# Shaping a nanobody against a TonB C-terminal domain

How do you cover a greasy patch that has positive charges along its rim? This site, on a TonB C-terminal domain-containing protein from Weeksellaceae, mixes hydrophobic helix and strand residues with arginine and lysine, so a binder has to accommodate both kinds of chemistry.

Target sequence: MKKIYPLLFVFLGLFVSAQETPVKTDSIYTMVEENAEFPGGIIEFRKAITNGFDASKIRGSGSLSCEATFVIDREGKISDIQYTGNASLGKEIVRTLSTIKTRWRPAKINGEPVKFMFRFPITMNFQ

Starting nanobody (VHH): EVQLVESGGGVVQPGGSLRLSCVASRIDVRYFDMAWYRQTPGNQRDWLATILFLGFKSYADSVKGRFTVSRDNAKNTVYLQMNSLRPEDTALYYCRDELYQYWGQGTLVTVSS

Every structure and binding outcome here is computed, not measured. Numbering is sequential along each chain, with no antibody scheme. Residues belong to the nanobody unless marked as the target's.

## Position 57 and CDR1

The first design is K57T, at a CDR2 lysine with no steady target contact. With it in place, the target is predicted to be engaged about as well as by the starting sequence, which remains the current lead. Threonine hydrogen-bonds to the backbone of target N125, to no evident advantage.

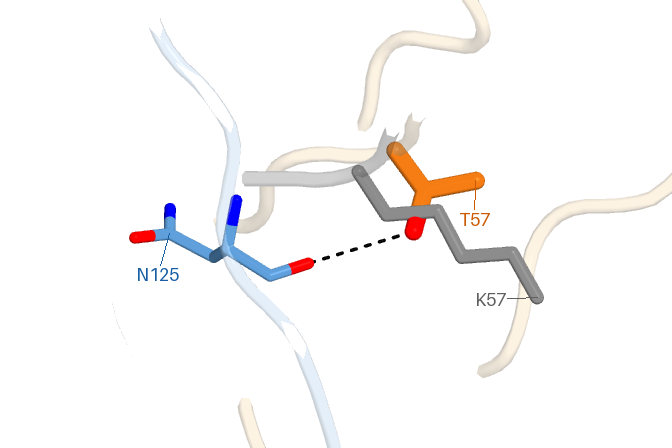
K57T beside target N125, with the old side chain gray, the new one orange and target residues blue. Only one of the repeated predictions is pictured each time, with dashes for its possible hydrogen bonds; the text counts only contacts that most of the models share.

F32H replaces a CDR1 ring that rests on target I43. Predicted binding improves, and this becomes the current lead. Histidine keeps the same contact. A smaller, more polar ring may suit this helix face, though the contacts don't settle why.

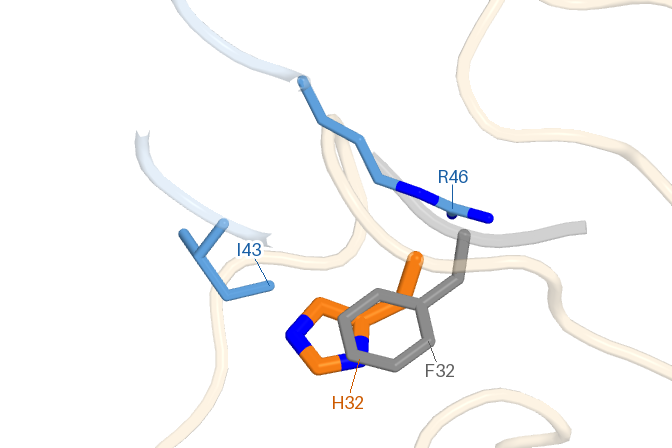
F32H with target I43 and R46.

Next is Y31W. The tyrosine lies against target I43, K47 and T50, with a backbone hydrogen bond to target R46. Applied to the current lead, the swap is neutral in the model and isn't kept. Tryptophan reproduces those contacts, so its extra surface apparently adds little.

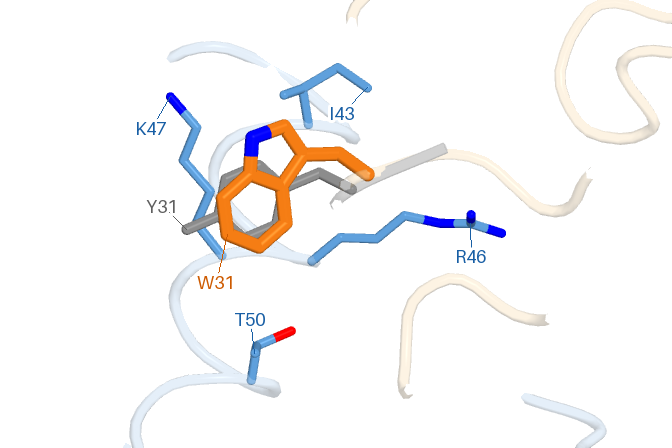
Y31W with target I43, R46, K47 and T50.

## The target's C-terminal end and CDR3

K57T returns with Q101G. In the current lead, K57 has a backbone hydrogen bond to target N125, while Q101 in CDR3 has no steady contact. Predicted engagement matches the current lead, which stays. T57 only grazes target M124 and F126, and G101 remains out of contact.

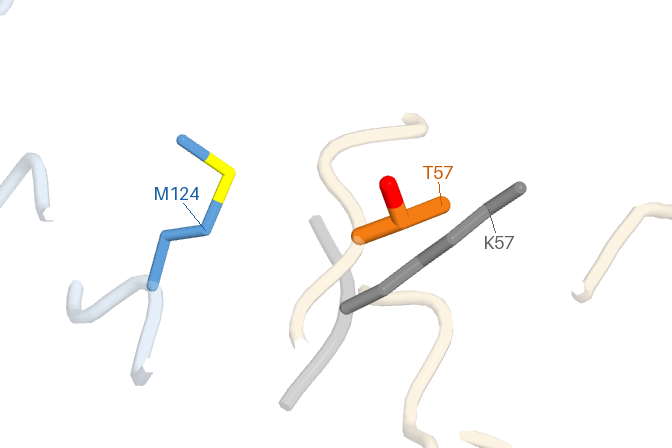
K57T with target M124.

Another design pairs K57T, at that same backbone bond, with E98D, at a CDR3 residue with no steady contact. Modelled binding is essentially unchanged, so neither is adopted. T57 brushes target N125, F126 and Q127, and the shorter acid still finds no partner.

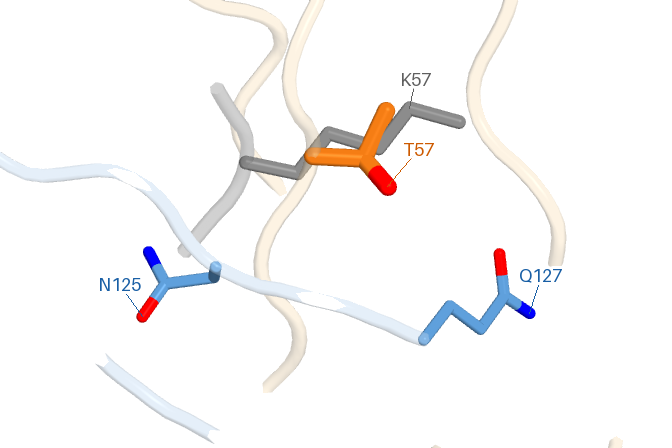
K57T with target N125 and Q127.

Y59T and Y100V replace tyrosines that lean on target Q127 and skim target I43, respectively. The pair is computed to be neutral and is set aside. Neither replacement holds a contact, suggesting that these rings contribute little here.

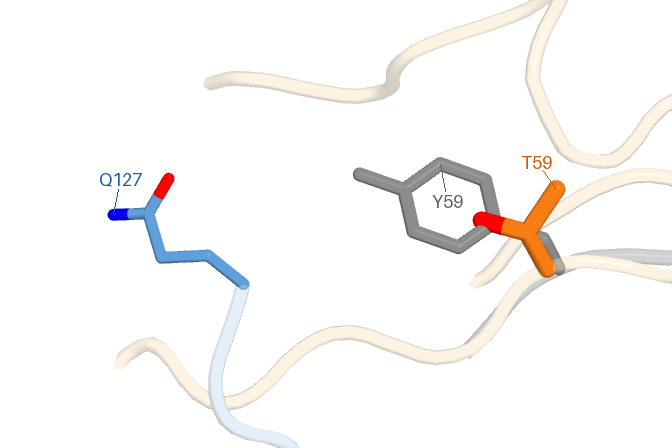
Y59T with target Q127.

## CDR1 and CDR2 along the helix

Y31F and H32S alter the tyrosine spanning target I43, K47 and T50 and the histidine on target I43. The model engages the target about equally well, and the current lead stands. F31 keeps the tyrosine's contacts and also leans on target R46, which S32 just brushes. L52 settles on target T123 while L54 leaves target I49, so gains and losses may cancel.

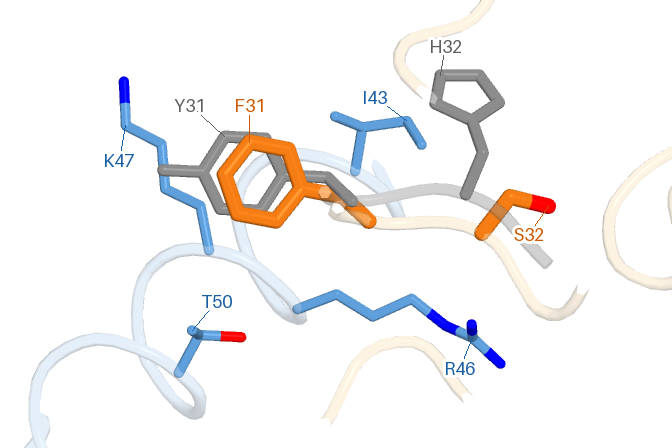
Y31F and H32S with target I43, R46, K47 and T50.

Y31Q comes with F53Y, changing that same tyrosine and a CDR2 ring nestled against target R46, I49 and F120. Predicted binding drops sharply, and both are discarded. No reliable pose emerges, so there are no contacts to read. Losing the ring at 31 or pushing a hydroxyl into hydrophobic surroundings could each be responsible.

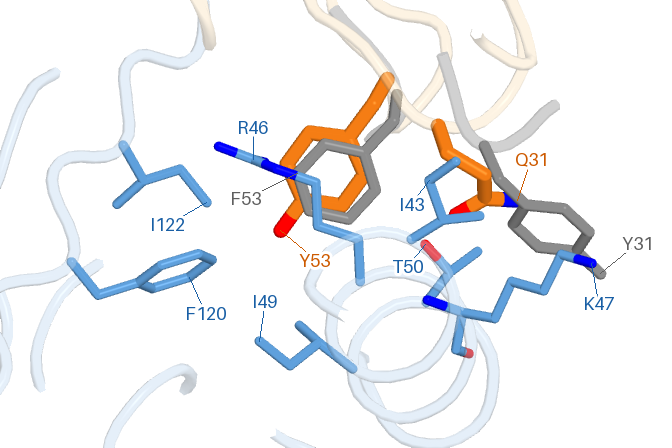
Y31Q and F53Y with target I43, R46, K47, I49, T50, F120 and I122.

L52D with K57T replaces a leucine grazing target T123 and the lysine whose backbone bonds to target N125. The pair strongly favors predicted binding and becomes the current lead. Both positions keep their contacts, while F53 gains target T50 and L54 loses target I49, which hardly explains so large a change. K57T's earlier neutrality points toward the aspartate, perhaps through loop shape or attraction to the basic helix, but L52D is never tested alone.

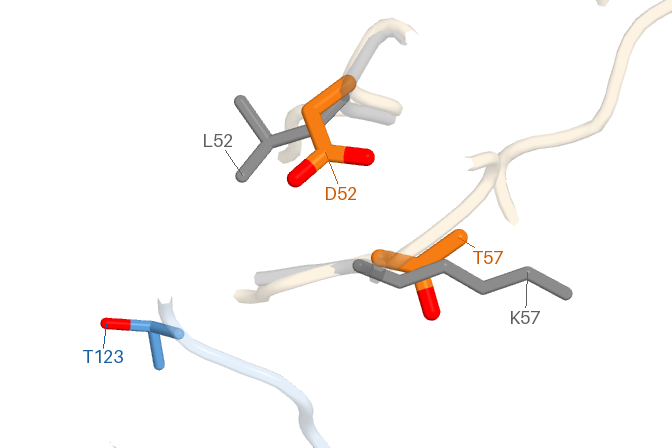
K57T and L52D with target T123.

## Around target R46

D33S and Y100V change the aspartate salt-bridged to target R46 and the tyrosine skimming target I43. With both in place, modelled engagement is far worse, and the current lead stays. S33 scarcely reaches the arginine and V100 has no steady contact, although L54 picks up target T50. Since Y100V was tolerated in an earlier pair, the lost salt bridge is the likelier cause.

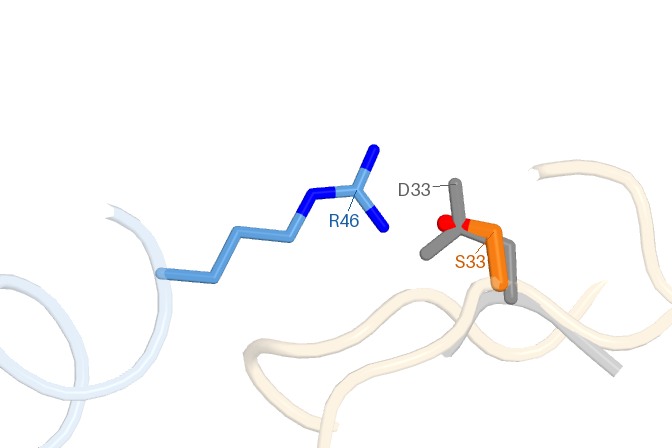
D33S with target R46.

Y31V and Y100F follow. Y31 now rests on target I43 and K47, and Y100 still skims target I43. Predicted binding is reduced, so the pair is dropped. V31 keeps its backbone bond and lies against target I43, R46 and K47, while F100 settles on target I43. The contacts don't explain the decline, though valine may cover the helix less well than a ring.

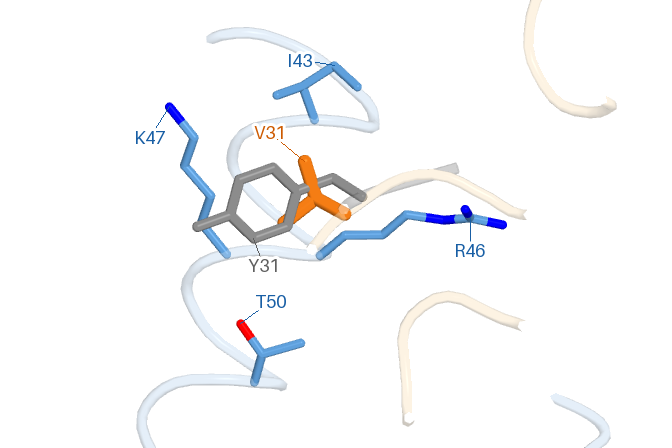
Y31V with target I43, R46, K47 and T50.

H32W and D33E enlarge the residue on target I43 and the acid paired with target R46. Together they strongly disfavor binding in the model and aren't kept. W32 holds its contact, but E33 loses the salt bridge and F53 leaves target T50. Charge alone seems insufficient: glutamate may be too long, or tryptophan may displace it.

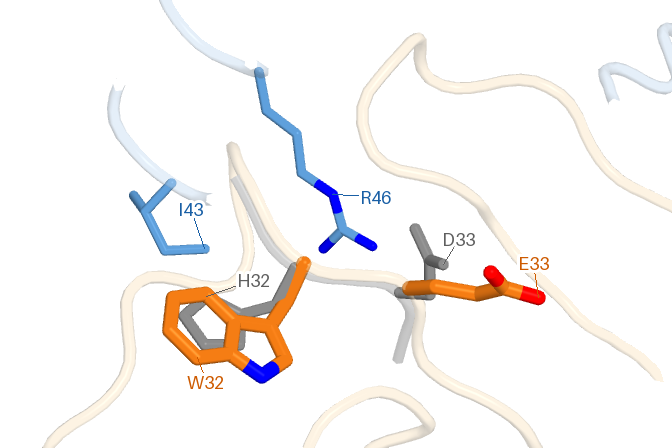
H32W and D33E with target I43 and R46.

F53I and Y100S replace the ring lying among target R46, I49, T50 and F120 and the tyrosine at the fringe of target I43. The target is predicted to be engaged far less well, leaving the current lead in place. The model finds no trustworthy pose. Position 100 has tolerated losing its ring before, so suspicion falls on isoleucine's branched shape at 53.

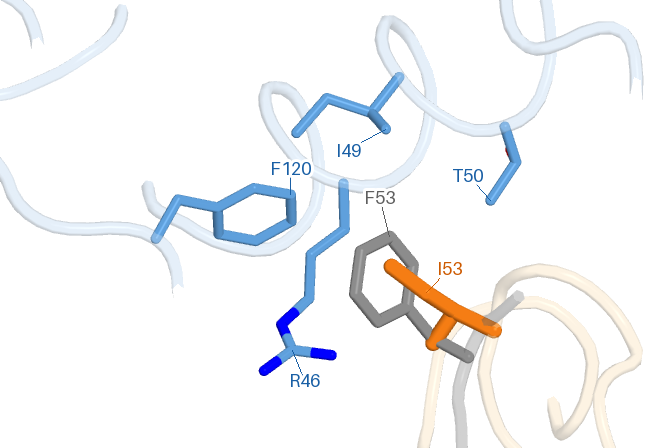
F53I with target R46, I49, T50 and F120.

Y31F alone removes the hydroxyl from the ring on target I43 and K47. Computed binding is about the same, and tyrosine stays. Phenylalanine preserves the packing and the backbone bond to target R46, so the hydroxyl looks dispensable.

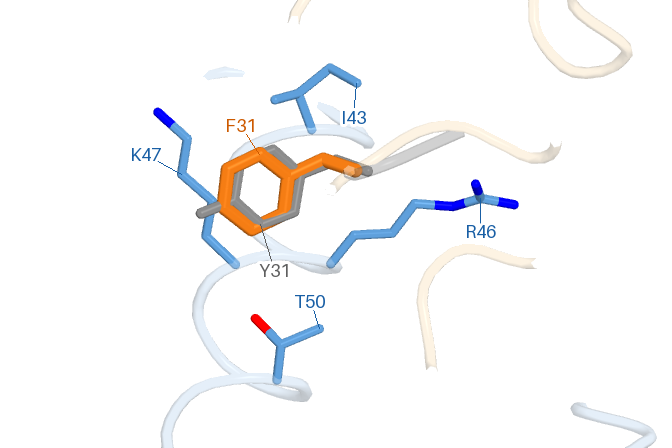
Y31F with target I43, R46, K47 and T50.

## CDR2 between helix and strand

D52L and T57I change the aspartate grazing target T123 and the threonine with a backbone bond to target N125. The pair heavily disfavors predicted binding and is discarded. L52 has no steady contact, I57 loses the bond, and F53 slips off target T50. This fits a preference for small polar residues here, without separating the two swaps.

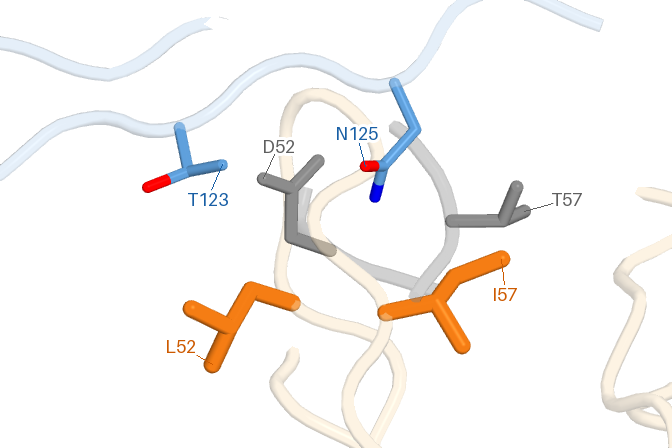
T57I and D52L with target T123 and N125.

F56L and Y100L replace a ring lying on target F53, I122 and M124 and the tyrosine skimming target I43. Modelled engagement is better, making this the current lead. L56 keeps target F53 and M124, while L100 has no steady contact. T57 now bonds backbone to backbone with target N125, and Y59 adds a backbone bond to that residue and rests on target Q127. A smaller residue at 56 may let CDR2 align with the target's strand, although neither swap is isolated.

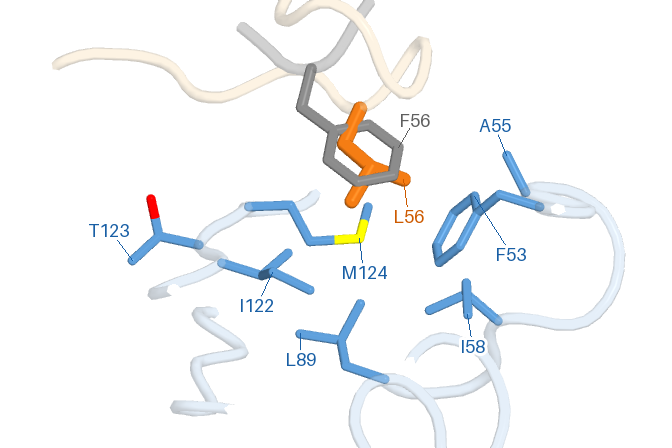
F56L with target F53, A55, I58, L89, I122, T123 and M124.

F53W enlarges the nanobody ring set against target R46, I49, T50 and F120. Predicted binding is reduced, so phenylalanine stays. W53 loses target T50 and the pose shifts. L54 and L56 both leave target F53, moving to target M124 and T123 respectively, and L99 picks up target I43. The larger ring probably cannot fit without displacing the loop.

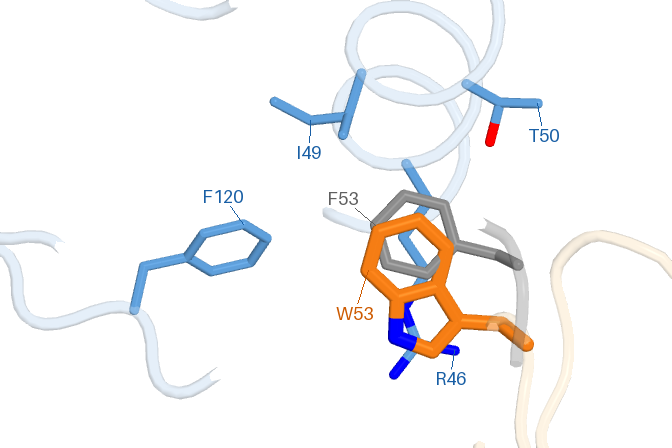
F53W with target R46, I49, T50 and F120.

## The whole interface

The best design carries F32H, L52D, F56L, K57T and Y100L. It is predicted to bind far better than the start, with a confidently modelled interface.

Final sequence: EVQLVESGGGVVQPGGSLRLSCVASRIDVRYHDMAWYRQTPGNQRDWLATIDFLGLTSYADSVKGRFTVSRDNAKNTVYLQMNSLRPEDTALYYCRDELLQYWGQGTLVTVSS

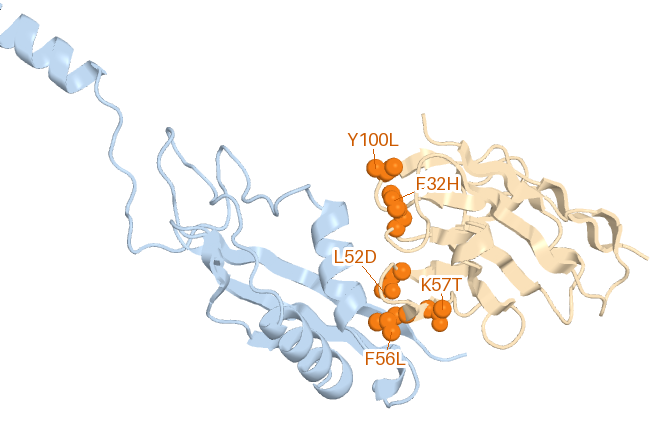
The final complex, with the target pale blue, the nanobody pale orange and side chains that differ from the start as orange spheres.

On the helix, the predictions favor an aromatic residue at 31, histidine over phenylalanine at 32, and aspartate at 33 to pair with target R46. Position 53 does best as phenylalanine, bridging target R46, I49, T50 and F120.

Toward the strand, they favor leucines at 54 and 56 against target F53, I122 and M124, and the combination of D52 and T57. Backbone bonds from T57 and Y59 hold target N125, and framework residues K64, F67 and T68 extend the contact along target N125 and Q127. Positions 98, 100 and 101 appear more permissive.

The predictions argue against tryptophan at 53. With the caveat that these swaps came in pairs, they also argue against tyrosine or isoleucine at 53, replacing D33 even with glutamate, giving up the ring at 31, and making both 52 and 57 hydrophobic.